The target is a DsrE family protein from Bacillales.

Target sequence: MKKVAIIIHASENEMGRALHGLLYAQELHDAKHDVKLYFDGMGTVWVKLFEDPSHMLNPLYKAVKATGVIAGICQSCASSFGVTEEVVSSGITPLAESEGHLSLEKLIAADYQIMIL

Starting binder sequence: GPISREEARRRAARHLRVLAERAAREGRSLSRRLIRLAYRIFEQFPDEAEAKRKVDALADVMFNQ

Backbone model:
Amino acid sequence: MKKVAIIIHASENEMGRALHGLLYAQELHDAKHDVKLYFDGMGTVWVKLFEDPSHMLNPLYKAVKATGVIAGICQSCASSFGVTEEVVSSGITPLAESEGHLSLEKLIAADYQIMIL
Amino acid sequence: GPISREEARRRAARHLRVLAERAAREGRSLSRRLIRLAYRIFEQFPDEAEAKRKVDALADVMFNQ
């Protein structure tokens, strides 16, 4: 069993990267690894996009969300990119662990391998 | 309106056969991931034309990365 943190930074124009974040999270989860998926930086916009029921990736997103691997989203970044309301309605935990941001050190200290997409 | 899961899956299989034949003419095959996602899309989007467009867009993303 491995510990993997996948952190989506992909901009809204980089759907292939956001897609693979979901695919890798599901693959690693199905293989019984300890997987955590995060949204950070510009990637926080993907919570708004994925939660939209009309988005082509919404079905995959809902399946991944149902596994419980989505562990959080950077609160400061979500605010900066204007998706705070979507984060609240999504139920994803907003993280302000390090001066309003997601803490990378917390993941490293817990022995997670880090994958940034 | 809503359609049955069985009808959605039949629609997906039919469109995937079209895509698979097209891919084969170009020397390619559809990935298992694309196939699984196509079924999910057809099950969620009951408008067949819309579901086809979404699957086609997904295939382009997966083939052109």

All structures and binding effects described here are computational predictions, and none is a laboratory measurement.

Can you tell me whether swapping the binder's Leu37 to Trp and Arg40 to Lys improves or worsens binding?

Prediction: It worsens it. In the starting design, which serves as the parent sequence, these helix 2 residues rest on the target's Leu60 and Pro59, respectively. The mutant has no reliable pose. Tryptophan may be too bulky here, but the swaps cannot be judged separately.

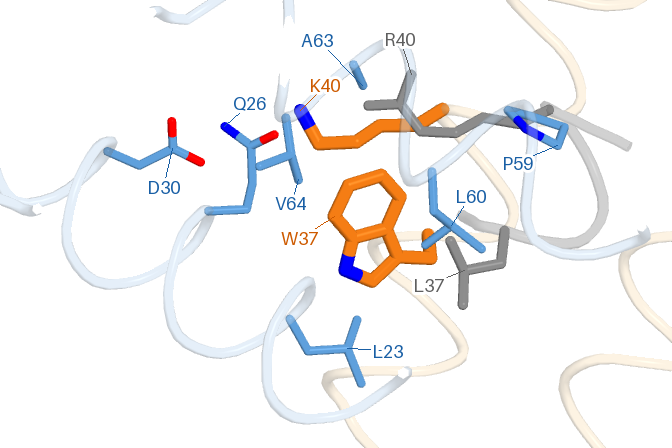
Leu37 to Trp and Arg40 to Lys near the target's Pro59 and Leu60, with old side chains gray, new ones orange and target residues blue. Only one of the repeated predictions is pictured each time, with dashes for its possible hydrogen bonds; the discussion ignores those that don't recur across predictions.

Before I order Phe45 to Met, Lys54 to Leu and Gln65 to Glu, tell me: do they hurt binding?

Prediction: Yes, binding suffers. The binder's loop residue Phe45 lies against the target's Ser54 and Pro59, and its terminal Gln65 touches target Gly16. Lys54, in binder helix 3, hydrogen-bonds to the backbone of target Ser54 and leans on Met56. Leucine cannot supply that bond, which may partly explain why the mutant's placement is uncertain.

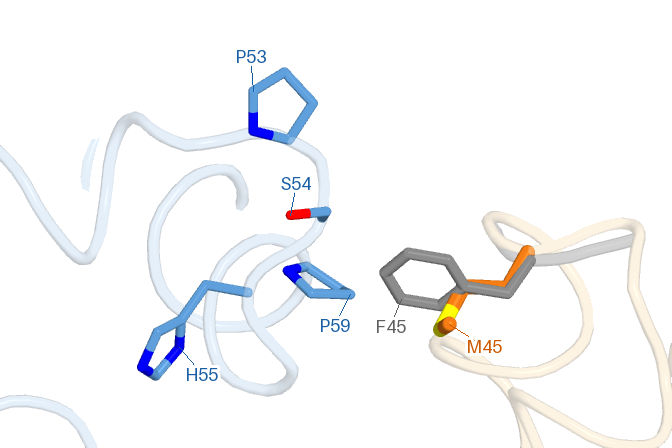
Phe45 to Met, overlaid on the parent pose, near the target's Ser54 and Pro59.

How would Ile41 to Ala, Gln44 to Arg and Lys54 to Glu change engagement with the target?

Prediction: They weaken engagement. In the parent sequence, Ile41 only grazes the target, but its helix 2 neighbor Gln44 hydrogen-bonds to the target's Asn58, Lys62 and Pro53 backbone. An amide both donates and accepts hydrogen bonds, whereas arginine only donates. With the Lys54 bond also at risk, no dependable pose emerges.

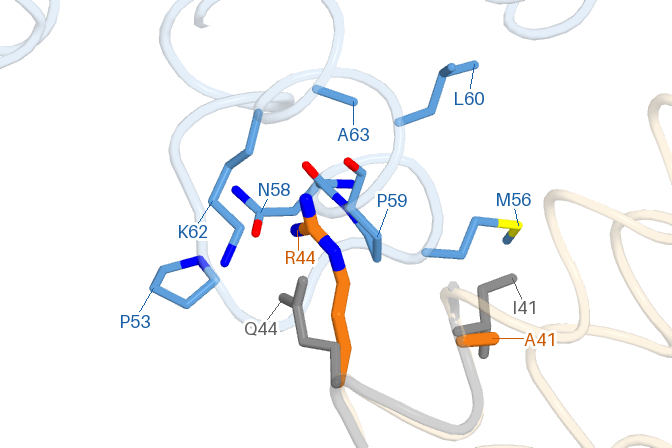
Gln44 to Arg and Ile41 to Ala, overlaid on the parent pose, near the target's Pro53, Asn58, Pro59 and Lys62.

Is binding better or worse with Arg40 to Leu, Ala57 to Glu and Leu58 to Ala?

Prediction: Better. Leu40 keeps arginine's contact with the target's Pro59 and adds Leu60, plausibly a better match for this nonpolar patch. In helix 3, Glu57 rests on target Met56 as alanine did, and Ala58 settles against it where leucine only brushed past. The binder's unchanged Arg36 also gains contact with target Gln26 and a salt bridge to Asp30. All three swaps enter the parent sequence and share the credit.

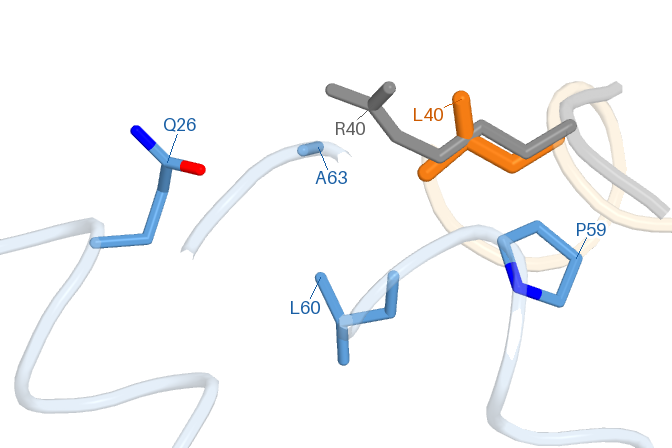
Arg40 to Leu near the target's Pro59 and Leu60.

If I order Arg33 to Lys with Phe63 to Tyr, does binding suffer?

Prediction: No, it actually improves. Lys33, in helix 2, preserves arginine's salt bridge to the target's Glu27 and its contact with Leu23, while trading packing on Tyr24 for packing on Glu27. Binder position 63 has no lasting target contact in either form. These small differences do not clearly explain the gain. Both swaps carry forward.

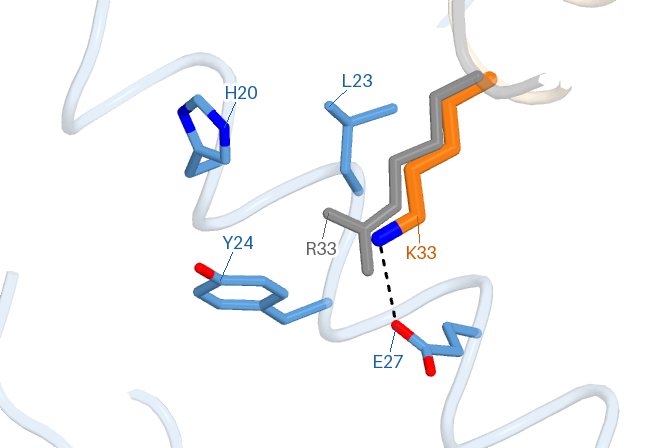
Arg33 to Lys near the target's Leu23, Tyr24 and Glu27.

What would Ala23 to Leu, Ser31 to Thr and Met62 to Tyr do to engagement?

Prediction: They strengthen it. In helix 3, Met62 touches the target's Leu19, while Tyr62 covers both Leu19 and Leu23. The binder's Leu37 also picks up target Leu57. A broad ring may suit these leucines, although the swaps at binder positions 23 and 31, which make no steady target contact, could help indirectly. All three join the parent sequence.

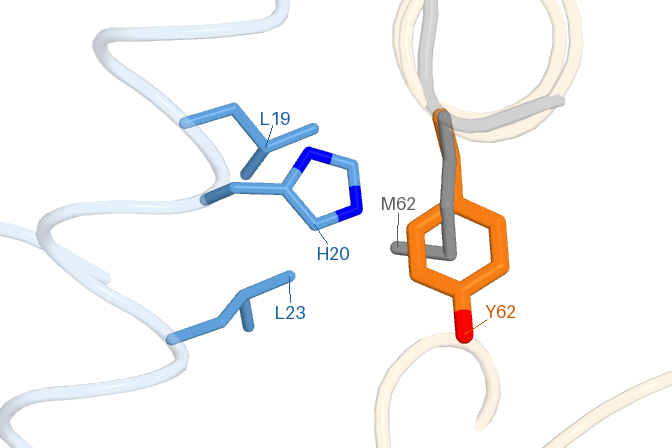
Met62 to Tyr near the target's Leu19 and Leu23.

Can you tell me whether Phe45 to Arg with Gln65 to Arg improves or worsens binding?

Prediction: It worsens it greatly. In the parent sequence, Phe45 now spans the target's Pro53, Ser54 and Pro59, and Gln65 hydrogen-bonds to the backbone of target Gly16. The mutant cannot be placed reliably. Aromatic rings pack well on prolines, so losing phenylalanine is a plausible cost.

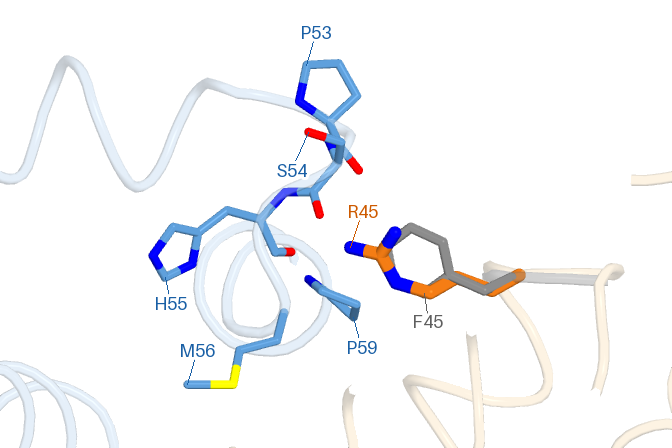
Phe45 to Arg, overlaid on the parent pose, near the target's Pro53, Ser54 and Pro59.

Before Lys33 to Arg, Lys54 to Arg and Glu57 to Lys go on the order sheet, do they hurt binding?

Prediction: Yes, badly. The parent sequence pairs Lys33 with the target's Glu27 and sets Lys54 and Glu57 against target Met56. The mutant has no trustworthy pose, even though both arginines conserve charge. Perhaps their shape matters, or the charge reversal at 57 puts repelling side chains a helical turn apart.

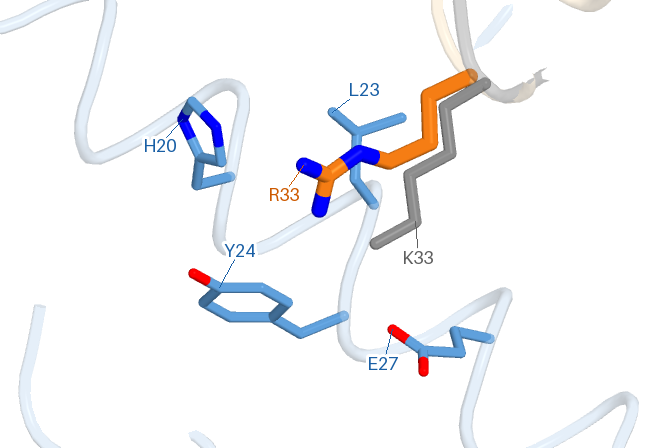
Lys33 to Arg, overlaid on the parent pose, near the target's Leu23 and Glu27.

How would Lys54 to Glu, Val61 to Leu and Gln65 to Tyr change engagement?

Prediction: They weaken it sharply. In the parent sequence, Val61 of helix 3 fits against the target's Met15 and Leu19, while Lys54 and Gln65 bond to the target backbone. Glutamate cannot donate lysine's hydrogen bond, and the larger leucine and tyrosine may crowd the surface. Without a reliable pose, these remain guesses.

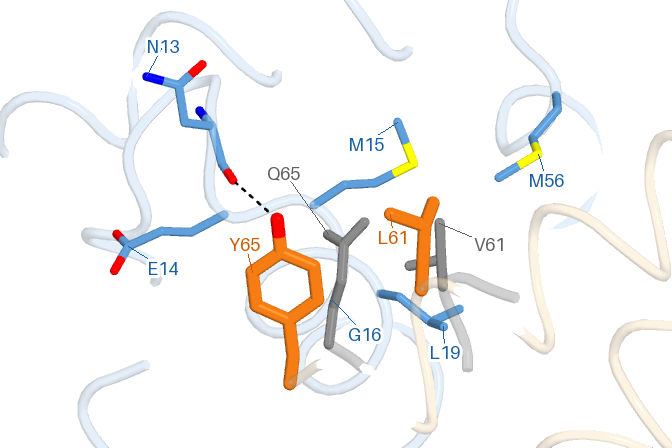
Val61 to Leu and Gln65 to Tyr near the target's Met15, Gly16 and Leu19.

Do Leu37 to Val, Gln44 to Arg and Glu57 to Arg improve or worsen binding?

Prediction: They worsen it. Leu37 packs on the target's Leu57 and Leu60, but the shorter valine only skims Leu23 and Leu60. Arg44 keeps the hydrogen bond to target Asn58 and loses those to Pro53 and Lys62. Arg57 still touches target Met56, while the binder's Phe45 slips off Pro53. Thinner packing and lost bonds probably both contribute.

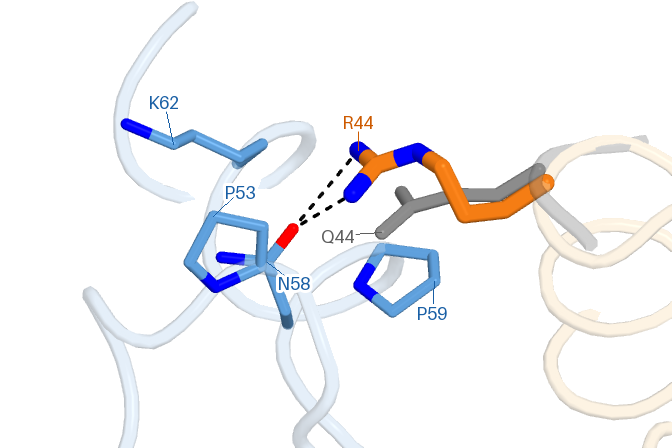
Gln44 to Arg near the target's Pro53, Asn58 and Lys62.

Suppose I order Lys33 to Glu, Leu37 to Phe and Tyr62 to Lys: does binding suffer?

Prediction: Yes, severely. No convincing pose forms, and each swap offers a possible reason. Glu33 would face the target's like-charged Glu27 in place of a salt bridge. Phe37 would add bulk against target Leu57 and Leu60, and Lys62 would bring charge to target Leu19 and Leu23, where tyrosine packs.

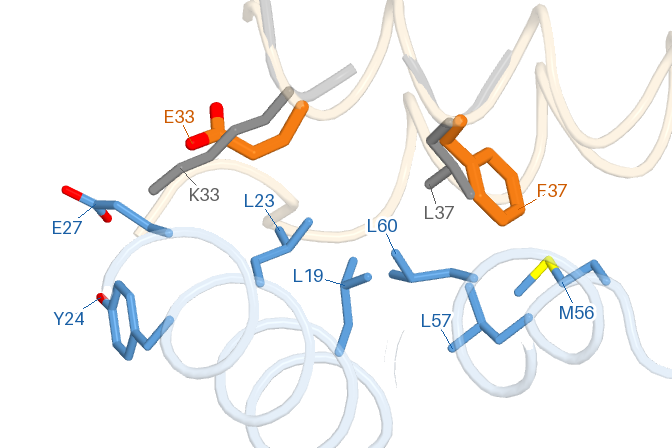
Lys33 to Glu and Leu37 to Phe, overlaid on the parent pose, near the target's Glu27, Leu57 and Leu60.

How does engagement respond to Gln44 to Asp with Ala58 to Met?

Prediction: It weakens greatly. Asp44 forms a salt bridge with the target's Lys62 and stays on Pro59, but gives up glutamine's hydrogen bonds to Pro53 and Asn58. Met58 makes only glancing contact, much as Ala58 does in the current parent sequence, and the binder's Leu37 shifts from target Leu57 to Leu23. The new salt bridge apparently cannot offset the other changes.

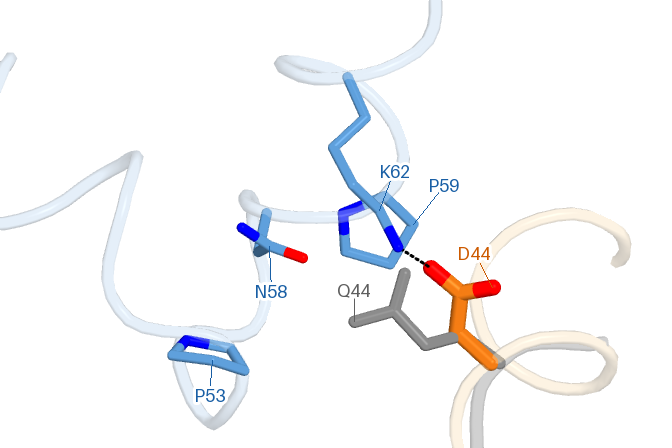
Gln44 to Asp near the target's Pro53, Asn58 and Lys62.

Can you tell me whether Lys33 to Arg with Tyr62 to Met improves or worsens binding?

Prediction: It worsens it. Both swaps restore starting residues. Arg33 holds the salt bridge to the target's Glu27 but no longer packs against it. Met62 now reaches target Leu19 and Leu23 just as tyrosine does, so touching both is evidently not enough. The binder's Leu37 loses target Leu57, hinting at a looser fit.

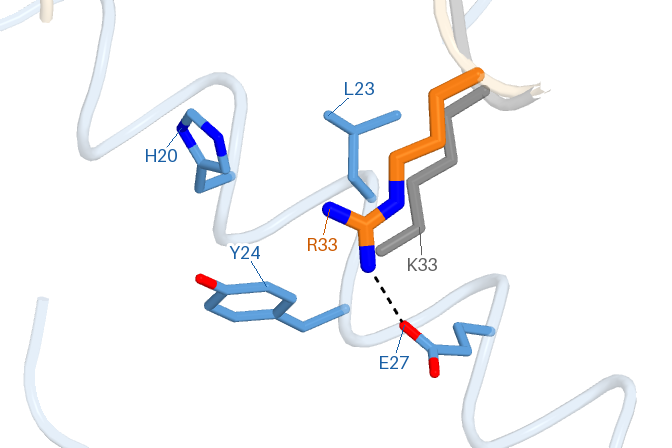
Lys33 to Arg near the target's Leu23 and Glu27.

Before I order Leu40 to Tyr and Lys54 to Phe, tell me: do they hurt binding?

Prediction: Yes, a great deal. Rings replace both the leucine on the target's Pro59 and Leu60 and the lysine bonded to its Ser54 backbone, and the binder has no dependable placement. Phenylalanine cannot make that bond, and tyrosine may be too large.

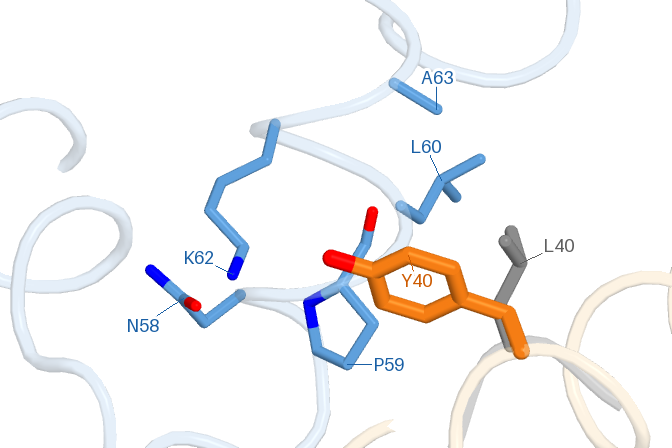
Leu40 to Tyr, overlaid on the parent pose, near the target's Pro59 and Leu60.

How would Gln44 to Lys and Glu57 to Ala change engagement?

Prediction: They weaken it markedly. Lys44 still rests on the target's Pro59 but makes none of glutamine's hydrogen bonds, and it brings positive charge near target Lys62. Ala57 retains contact with target Met56, while the binder's Leu37 loses target Leu57. The missing hydrogen bonds seem the likeliest cause.

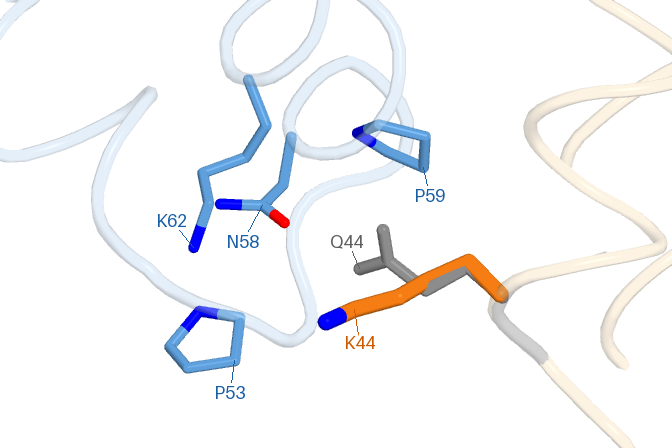
Gln44 to Lys near the target's Pro53, Asn58, Pro59 and Lys62.

Is binding better or worse with Gln44 to Arg, Lys54 to Trp and Tyr62 to Val?

Prediction: Far worse. The swaps remove the residues that hydrogen-bond along the target's Pro53 to Lys62 stretch and shrink the side chain covering its Leu19 and Leu23. The pose is too uncertain to show which change matters most.

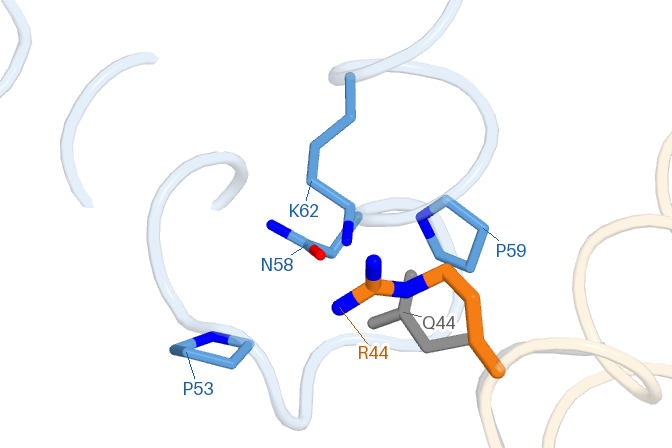
Gln44 to Arg, overlaid on the parent pose, near the target's Pro53, Asn58 and Lys62.

If His15 to Tyr, Lys33 to Arg and Leu40 to Met go on the order sheet, does binding suffer?

Prediction: Yes, it does. Binder position 15, in helix 1, has no steady target contact either way, and Met40 touches the target's Pro59 and Leu60 as leucine does. Arg33 again keeps its salt bridge to target Glu27 while losing the packing there. The contacts explain little, though every return to Arg33 accompanies a predicted decline.

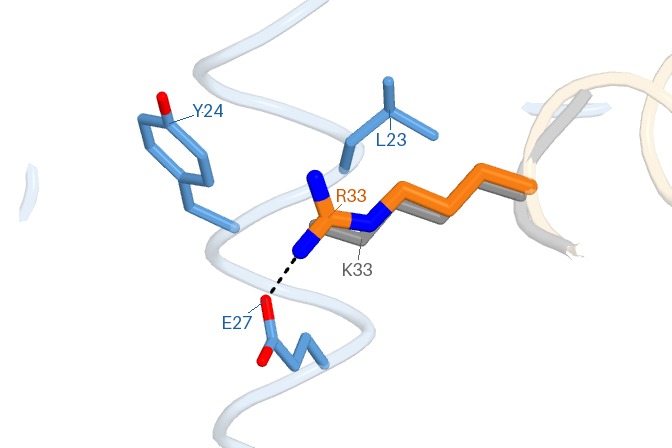
Lys33 to Arg near the target's Leu23 and Glu27.

The best design is therefore the parent sequence carrying Ala23 to Leu, Ser31 to Thr, Arg33 to Lys, Arg40 to Leu, Ala57 to Glu, Leu58 to Ala, Met62 to Tyr and Phe63 to Tyr. It is predicted to bind far better than the starting design, with a confidently modelled interface.

Final binder sequence: GPISREEARRRAARHLRVLAERLAREGRSLTRKLIRLAYLIFEQFPDEAEAKRKVDEAADVYYNQ

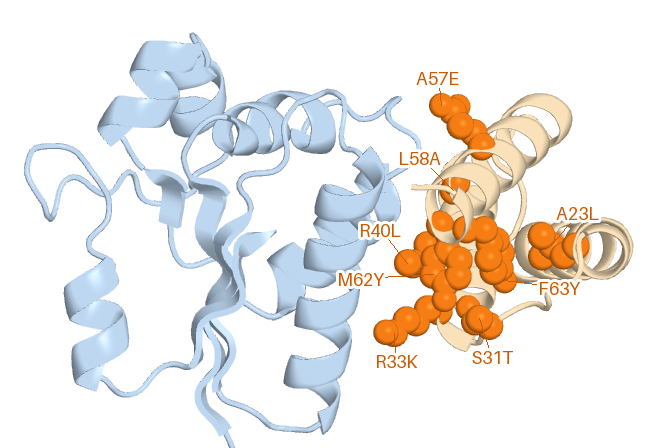
The final complex, with the target pale blue, the binder pale orange and side chains that differ from the start as orange spheres.

Because the swaps come in groups, preferences at single positions are inferences. For packing, the predictions favor leucines at binder positions 37 and 40 against the target's Leu57, Pro59 and Leu60, and Phe45 against its prolines. They also favor a compact Val61 on target Met15 and Leu19, and Tyr62 across target Leu19 and Leu23.

Among polar residues, they favor Gln44, whose amide bonds to the target's Pro53, Asn58 and Lys62, and Lys54, which bonds to its Ser54 backbone. Every mutant that replaces either is predicted to do worse. The binder's Lys33 and Arg36 complement target Glu27 and Asp30, its Glu57 rests on target Met56, and its Gln65 bonds to the Gly16 backbone. The predictions argue against aromatic bulk at binder positions 37 and 40, charged side chains at 44, 45 and 62, and an acid facing the target's Glu27.